# Side-chain swaps in a nanobody against a BACON domain-containing protein

The site on this BACON domain-containing protein from Bacteroidota posed a mixed chemical problem. Tyrosine, tryptophan and phenylalanine rings lay among lysines and aspartates, spread over strands and loops. A binder had to cover nonpolar surface while satisfying nearby charges and backbone groups.

Target sequence: MWKYFMIILTAMCCVCCKEKNTLPLKISTRQIEVAKAGGEYNVTITGDKWWLLPYVMIDRKYIDEVKVSYEGEGNKKLPVKIEGEWFTLLQKDNETLYIKIAGNDTGKDRTLLILLQSYNYFPDVLVIQKGK

Starting nanobody (VHH): QVQLQESGGGLVQAGGSLRLSCAASGTISKILVMGWYRQAPGKEREFVAAIDSKGSAAYADSVKGRFTISRDNAKNTVYLQMNSLKPEDTAVYYCAVLVIDVDTGTKTLYWGQGTQVTVSS

Modelled complex:
């Protein structure tokens, strides 16, 4: 089964057996529950190369006005850090997504959806933070 | 629903150049990433290049320095400039776009039908 969609390529629609199996991208957790006080978290991501997309969803709303830091040279420059009002995301190394969440003084639960890419695979990590 | 139309493939001699284009149309919420993938006969589909809407690009090591990806956000179109082509670049090249529904966060990856690139020695 291909976890990545795929149209399952109509040209190869009959072809689950034609694609070479590789180790799947392994993400230690896809959901983090955070107390009102906030915290710092590491998500282990192994199996292949991955990078942050320079956007997030906050409370199900697409947000692209975030501060993004990049690494790389020339035409190979990828996001490594995203800073928002109450969160920091950092690709700490090739296998670690670091997440820092500030305290939540809004009185309401809030969510952050972190968007990632690994070639044609686009996983995400959901952060849910209590407001009380 | 999103439709993708690739163009620009063809037959070219080694050392030559081609420019691929892919236009996305239909009901589109937001295109986050546009990219190119390729598949040679008997081989697995492989990543070639991808570019996000802010212009950050990733490339496969095998094409770095020879291929350049770019996009025109107003036209929902992605381009692949392929220079210094080699026989091993021969493949069907597929356009792919990642669309996010800005209200739900649902991500859908759409694929084109592919365009043949053949590099002769």
């Amino acid at each position: 089964m291909w976890k990545y969609f795929m149209i399952i390529l109509t040209a190869m629609c009959c072809v689950c057996c034609k694609e070479k199996n590789t180790l799947p991208l392994k993400i230690s957790t896809r959901q983090i529950e955070v107390a009102k006080a906030g915290g710092e978290y590491n998500v282990t991501i192994t199996g292949d190369k991955w990078w942050l997309l320079p956007y997030v969803m906050i409370d199900r709303k697409y947000i692209d006005e975030v501060k993004v830091s990049y690494e790389g040279e020339g035409n190979k420059k990828l996001p490594v850090k995203i800073e928002g009002e109450w969160f920091t995301l950092l690709q700490k190394d090739n296998e670690t997504l670091y997440i820092k969440i500030a305290g939540n003084d809004t009185g309401k639960d809030r969510t952050l959806l972190i968007l990632l890419q690994s070639y044609n695979y686009f996983p995400d990590v959901l952060v849910i933070q209590k407001g009380k | 629903q999103v439709q993708l139309q690739e163009s620009g493939g063809g037959l070219v001699q080694a050392g030559g150049s081609l420019r691929l284009s892919c236009a996305a149309s239909g009901t589109i919420s937001k295109i986050l990433v546009m990219g190119w993938y390729r598949q040679a006969p008997g081989k697995e589909r492989e990543f070639v290049a991808a570019i996000d809407s802010k212009g950050s690009a990733a490339y496969a090591d095998s094409v770095k320095g020879r291929f350049t990806i770019s996009r025109d956000n107003a036209k929902n179109t992605v381009y692949l400039q392929m220079n210094s082509l080699k026989p091993e670049d021969t493949a069907v090249y597929y356009c792919a776009v990642l669309v996010i529904d800005v209200d739900t966060g649902t991500k859908t990856l759409y694929w084109g039908q592919g365009t043949q690139v053949t590099v002769s020695s």

All structures and binding outcomes were computed, and none was tested by experiment. A script chose the swaps, applying them to the best design so far, called the parent. Swaps always refer to the nanobody, and numbering runs sequentially along each chain rather than by an antibody scheme.

## D52V, S53M, S56F and Y59N

In CDR2, Asp52 lay against target Pro54 and Ser53 hydrogen-bonded to target Tyr55, while Ser56 and Tyr59 only grazed the target. Modeling suggested that, upon these swaps, the binder lost affinity. Phe56 reached target Trp51, Tyr70 and their neighbors, but Met53 kept only the backbone bond to Tyr55. Losing the hydroxyl may have outweighed the added packing.

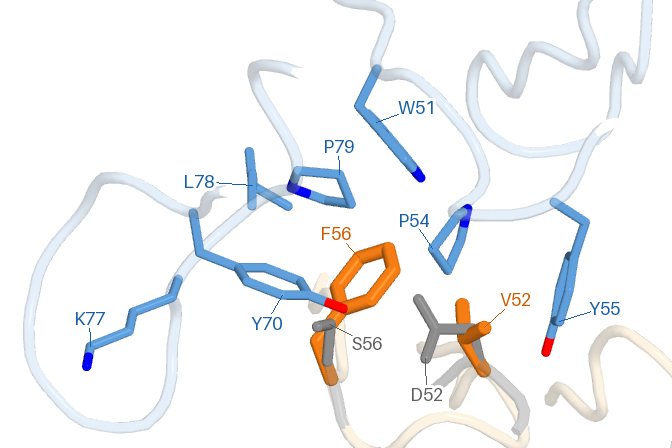
S56F and D52V near target Trp51, Pro54, Tyr55 and Tyr70, with old side chains gray, new ones orange and target residues blue. In every panel, a dashed line is a polar contact in that particular model; only those that persist from model to model count as bonds in the text.

## V33W, A50N, Y59M and I100F

Val33 in CDR1 rested on target Leu53 and Phe122, and Ile100 in CDR3 on target Met57. Ala50 and Tyr59 made marginal contacts. The variant was predicted to be strongly detrimental, and could not be placed reliably on the target. Crowding by the new rings was one possible cause.

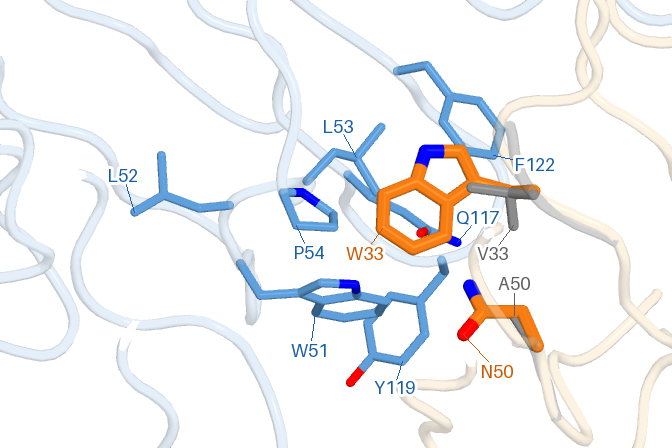
V33W and A50N laid onto the parent's pose, near target Leu53, Gln117 and Phe122.

## D52T

Asp52 held a carboxylate against the nonpolar ring of target Pro54. With this swap alone, predicted affinity rose. Thr52 touched both Pro54 and Tyr55, and binder Ala57 gained a backbone hydrogen bond with target Lys77. A small neutral residue was probably cheaper to bury than a charge. This design became the parent.

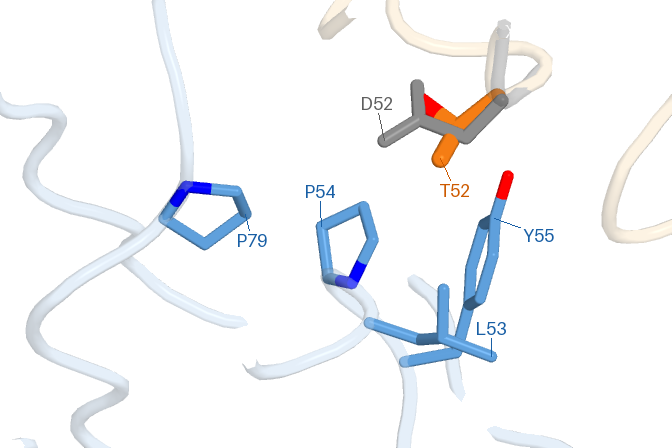
D52T beside target Leu53, Pro54, Tyr55 and Pro79.

## L32N and A58N

Leu32 contacted target Tyr55 and Tyr62, with a backbone bond to the former, and Ala58 touched target Trp51. Modeling indicated that the binder gained affinity. Asn32 kept the bond while binder Ile31 took over both tyrosines, and Asn58 reached target Leu78 as well as Trp51. Binder Lys54 also formed a salt bridge with target Asp64. Either swap could have been responsible, and both were carried forward.

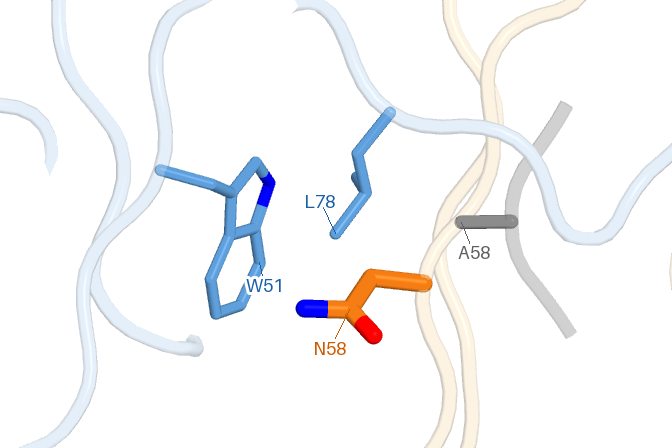
A58N beside target Trp51 and Leu78.

## S53F and L109Y

Ser53 bonded to target Tyr55 through both backbone and side chain, whereas Leu109 in CDR3 skimmed target Asn120 and Phe122. The computed verdict was strongly unfavorable, with no dependable binding arrangement. Phenylalanine may have been too large at position 53 and lacked the hydroxyl, although Tyr109 could also have interfered.

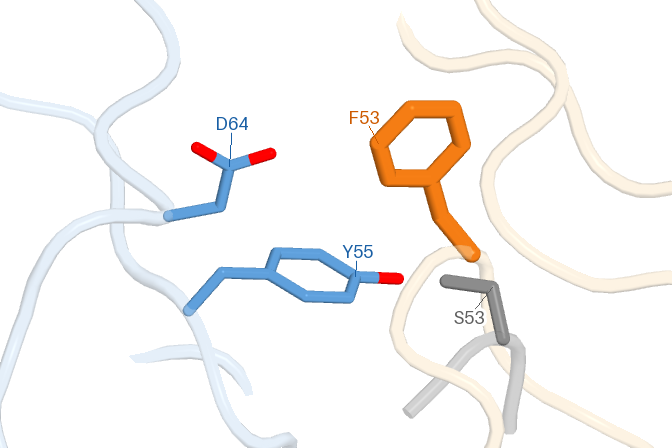
S53F beside target Tyr55 and Asp64.

## V33F, D103Y, K107F and L109Q

Val33 sat against target Leu53 and Phe122, with Leu109 at the margin. Asp103 paired with target Lys61, and Lys107 paired with target Asp124 and bonded to the Phe122 backbone. Once the binder was modified, its predicted affinity fell sharply and its placement became uncertain. Removing these charge pairs while enlarging residue 33 plausibly contributed.

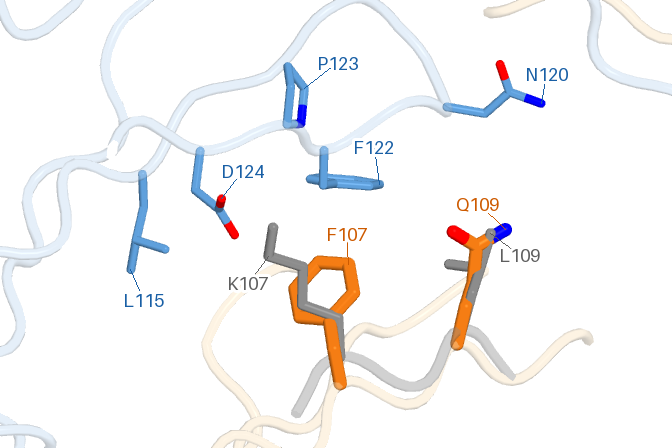
K107F and L109Q laid onto the parent's pose, near target Asn120, Phe122 and Asp124.

## G55R and D101Y

Gly55 had no persistent target contact, and Asp101 only brushed target Met57. Modeling suggested a loss of affinity. Neither new side chain engaged the target steadily, while binder Ile31 left the target tyrosines and Lys54 lost its salt bridge. The effect appeared indirect, perhaps through loop shape.

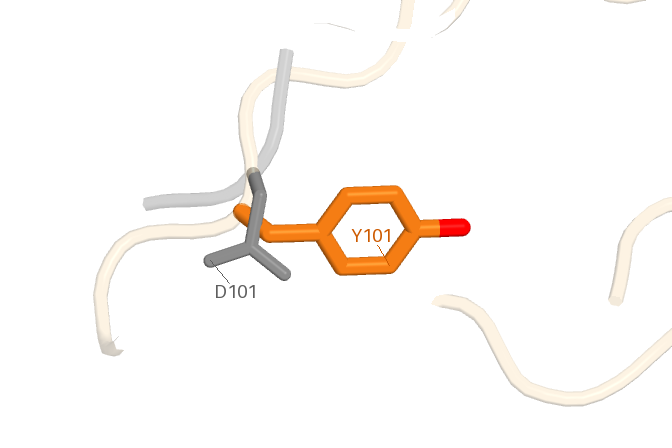
D101Y, with no target residue close enough to draw.

## S53T, G55E, A57L and V102A

Ser53 bonded to target Tyr55, and Gly55 was free. Ala57 shared a backbone bond with target Lys77, as did Val102 with target Tyr62, which it also leaned against. The variant was predicted to be beneficial. These hydrogen bonds all survived, Leu57 added packing along target Lys76 and Lys77, and Glu55 lightly touched Lys77. Leucine may have suited the lysines' hydrocarbon stems, though its effect was not isolated. All four swaps entered the parent.

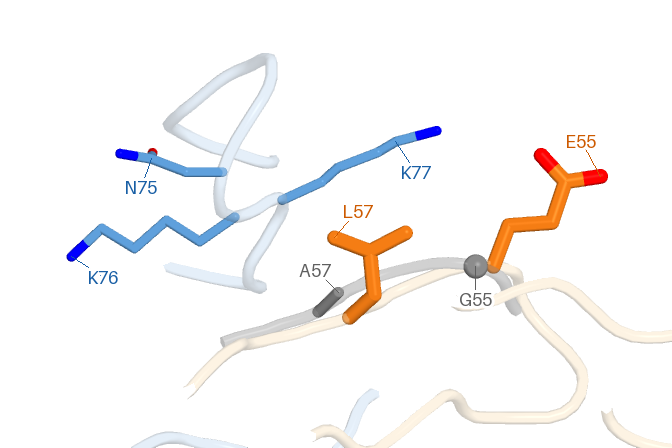
A57L and G55E near target Asn75, Lys76 and Lys77.

## E55G, L57T, A102Y and T104V

Leu57 and Ala102 made backbone bonds with target Lys77 and Tyr62, respectively, while Glu55 and Thr104 were peripheral. With these swaps, modeled affinity dropped steeply. The binder shifted and lost both bonds, along with that between its Asn32 and target Tyr55. Thr57 bonded to the backbone of target Asn75 instead. Tyr102 may have been too bulky for the original arrangement.

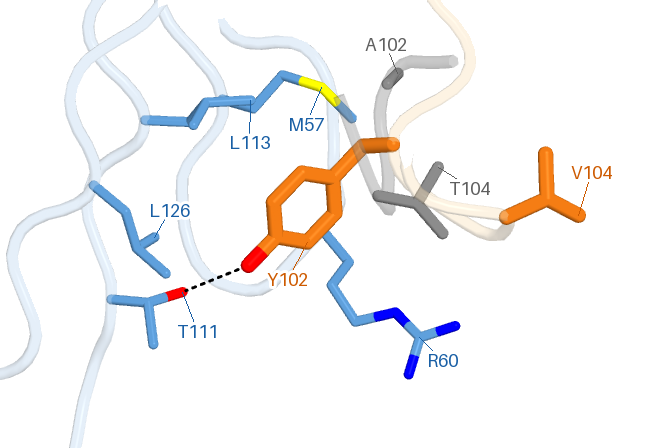
A102Y and T104V near target Met57 and Arg60, with the parent laid onto the new pose.

## Y59W

Tyr59 rested against target Asn75. Modeling suggested that the binder retained its affinity upon this swap. Trp59 extended to target Lys76, as did binder Asn58, but Leu57 lost its packing against target Lys77. These changes may have offset each other, and the parent was kept.

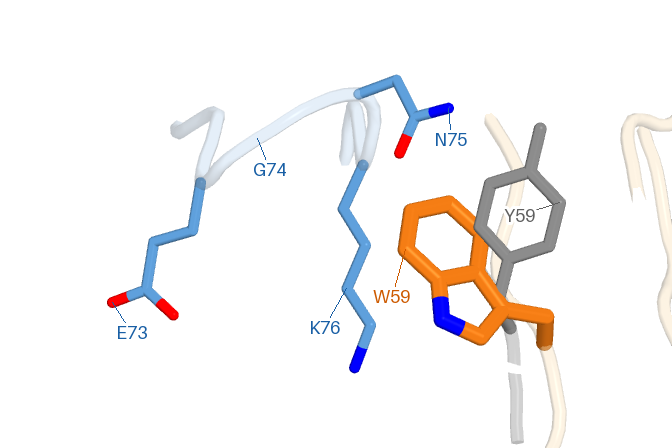
Y59W beside target Glu73, Gly74, Asn75 and Lys76.

## I31K, S56P, Y59F and G105S

Ile31 contacted target Tyr55 and Tyr62, Ser56 target Tyr70 and Pro79, and Tyr59 target Asn75; Gly105 was marginal. The predicted effect was severely detrimental. Lys31 gained a salt bridge with target Asp64, but the binder moved, Pro56 lay against Asn75, and Lys54 left target Pro54. Proline's constrained backbone may have distorted CDR2.

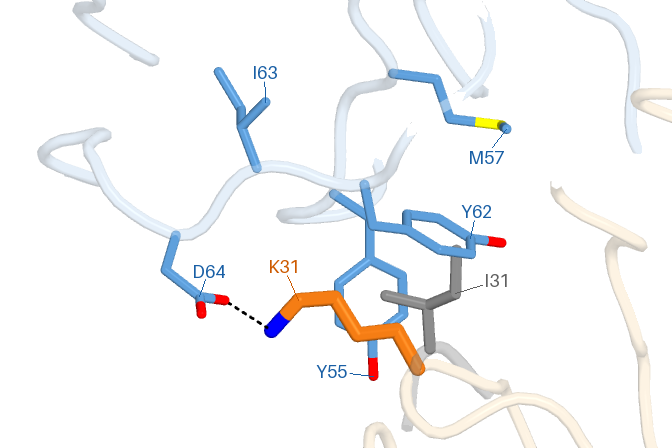
I31K near target Tyr55, Tyr62 and Asp64.

## V33S and L109F

Val33 covered target Leu53 and Phe122, while Leu109 hardly reached target Asn120 and Phe122. After these swaps, predicted affinity fell substantially. Phe109 made fuller contact, but Ser33 traded its nonpolar packing for a hydrogen bond to target Gln117, and binder Lys54 lost its salt bridge. Together with the aromatic variants, this hinted that valine's size and nonpolar character both mattered, although position 33 never changed alone.

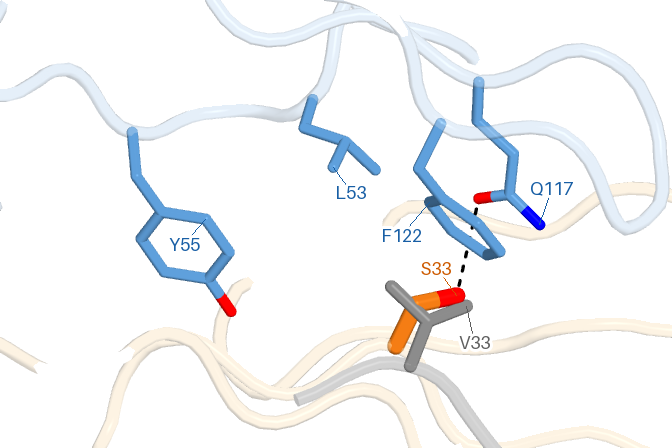
V33S near target Leu53, Gln117 and Phe122.

## E55K

Glu55 lay in glancing contact with target Lys77. Modeling indicated that affinity was retained upon reversing its charge. Lys55 was similarly peripheral, although binder Leu57 lost its packing against Lys77. Charge attraction at position 55 therefore seemed unlikely to explain the earlier gain. The parent stayed unchanged.

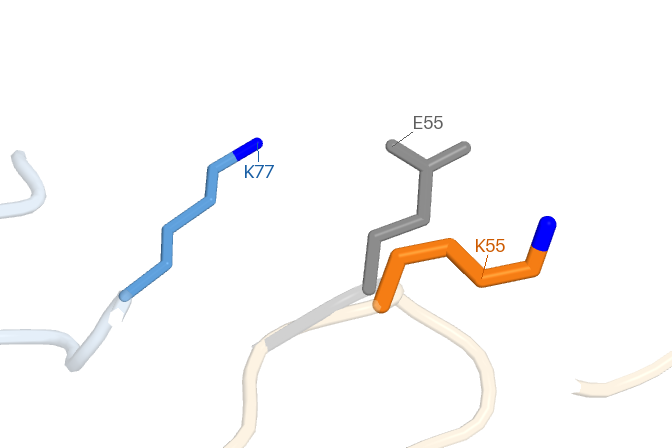
E55K beside target Lys77.

## D103G

In this parent, Asp103 only skirted target Met57, Arg60 and Lys61. The variant was predicted to be inconsequential. Gly103 kept a faint contact with Arg60, suggesting that the carboxylate had contributed little. The swap was not carried forward.

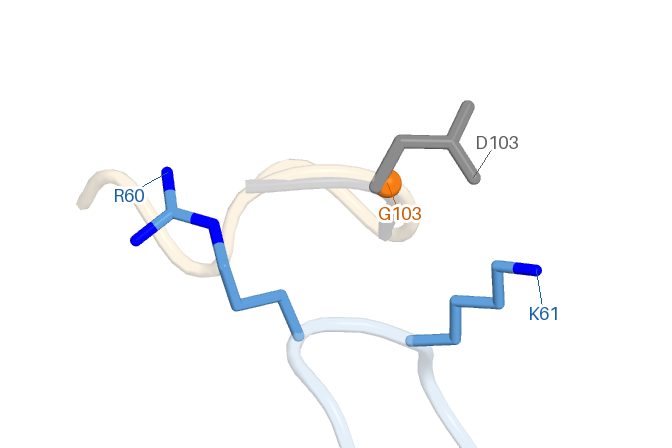
D103G near target Arg60 and Lys61.

## K30Y, I31W, L57E and A102V

Lys30 had no steady partner, Ile31 met target Tyr55 and Tyr62, Leu57 lined target Lys76 and Lys77, and Ala102 bonded to the Tyr62 backbone. With these swaps, computed affinity declined sharply. Trp31 kept both tyrosines, but Glu57 gave up the lysine packing without forming a salt bridge, and Val102 lost the backbone bond. Because valine had made that bond in an earlier parent, the enlarged CDR1 residues may have disturbed it.

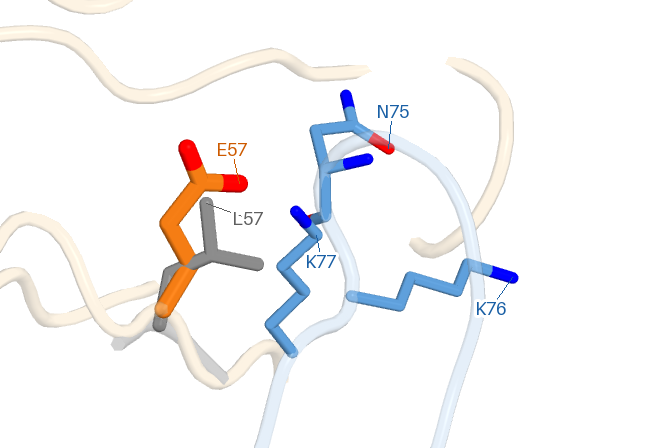
L57E near target Asn75, Lys76 and Lys77.

## T53W, K54R, S56L and L98I

Thr53 bonded to target Tyr55, Lys54 to target Pro54 and Asp64, and Ser56 touched target Tyr70 and Pro79. Leu98 rested on target Phe122. Modeling suggested a large loss of affinity and yielded no credible complex. Enlarging several closely fitted CDR2 residues probably caused crowding, though no single swap could be blamed.

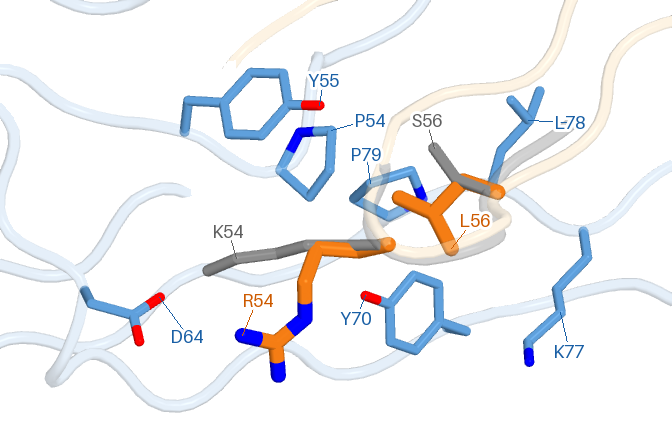
K54R and S56L laid onto the parent's pose, near target Pro54, Asp64 and Tyr70.

## S56F and L98A

Ser56 adjoined target Tyr70 and Pro79, and Leu98 contacted target Phe122. The computed verdict was detrimental. Phe56 spread to target Pro54, Val68 and Lys77, and Ala98 still touched Phe122. However, binder Leu57 lost its Lys77 packing and Lys107 its bond to the Phe122 backbone. The ring may have displaced its neighbor, or alanine may have covered Phe122 too thinly.

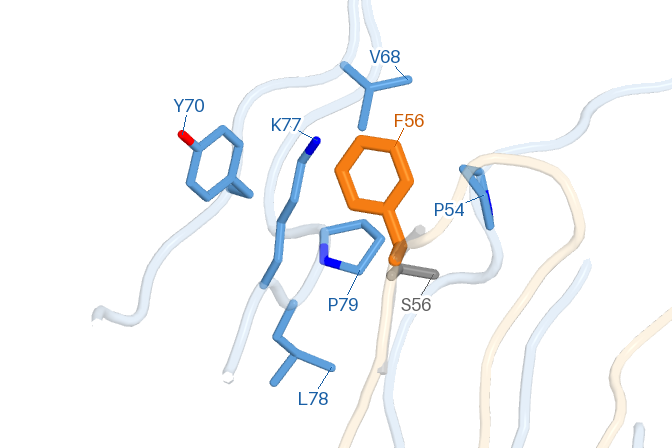
S56F near target Pro54, Val68, Tyr70, Lys77 and Pro79.

## N32L and L57A

Asn32 bonded through its backbone to target Tyr55, and Leu57 lay along target Lys76 and Lys77. With both starting residues restored, predicted affinity fell. The backbone bonds persisted, but Ala57 lacked the lysine packing, Leu32 replaced binder Ile31 on target Tyr55 and Tyr62, and Lys54 lost its salt bridge. This mirrored the earlier L32N design, suggesting that residue 32 influenced how its neighbors met the target.

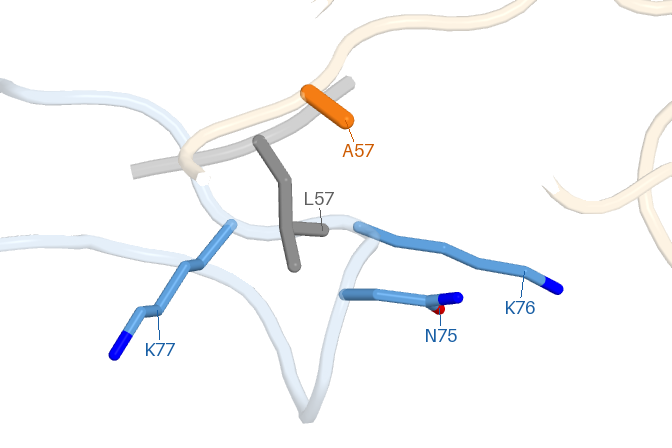
L57A near target Asn75, Lys76 and Lys77.

## The best design

The best design carried L32N, D52T, S53T, G55E, A57L, A58N and V102A. It had a confidently modeled interface and was predicted to bind far better than the starting nanobody.

Its sequence: QVQLQESGGGLVQAGGSLRLSCAASGTISKINVMGWYRQAPGKEREFVAAITTKESLNYADSVKGRFTISRDNAKNTVYLQMNSLKPEDTAVYYCAVLVIDADTGTKTLYWGQGTQVTVSS

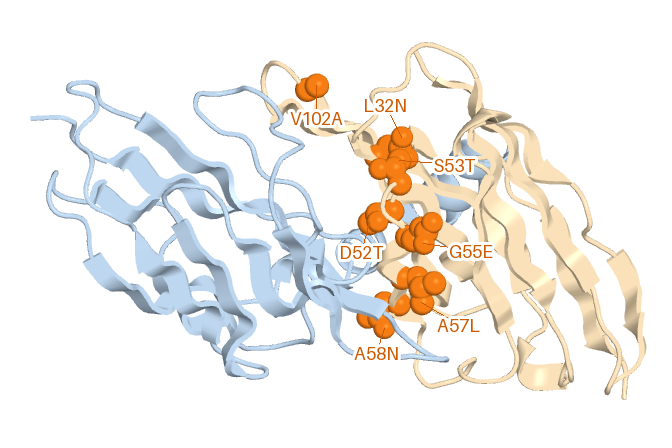
The whole complex, with the target pale blue, the binder pale orange and side chains that differ from the start as orange spheres.

## What the predictions favored at this site

CDR2 carried much of the modeled interface. The predictions favored a small neutral residue at 52 against target Pro54 and Tyr55, the only gain traced to a single swap. They also favored a small hydroxyl residue at 53, Lys54 paired with target Asp64, serine at 56, leucine at 57 along the target lysines, and Asn58 against target Trp51 and Leu78.

In CDR1, the preferred arrangement had Ile31 on the target tyrosines, asparagine at 32, and compact, nonpolar Val33 on target Leu53 and Phe122. In CDR3, Leu98 covered Phe122, Ile100 met target Leu115, and Lys107 paired with target Asp124. Backbone bonds from binder positions 32, 53, 57 and 102 spanned the site. The unchanged framework contributed Tyr37 and Phe47 against target Tyr119, and Asp61 opposite target Lys49.

Positions 55, 59 and 103 tolerated the single swaps tried. The predictions disfavored designs with bulky residues at 33, 53 or 56, serine at 33, proline at 56, or replacements for Leu57, although these always came with other swaps. Overall, they favored modest side chains that preserved the backbone bonds over large ones that added local contact.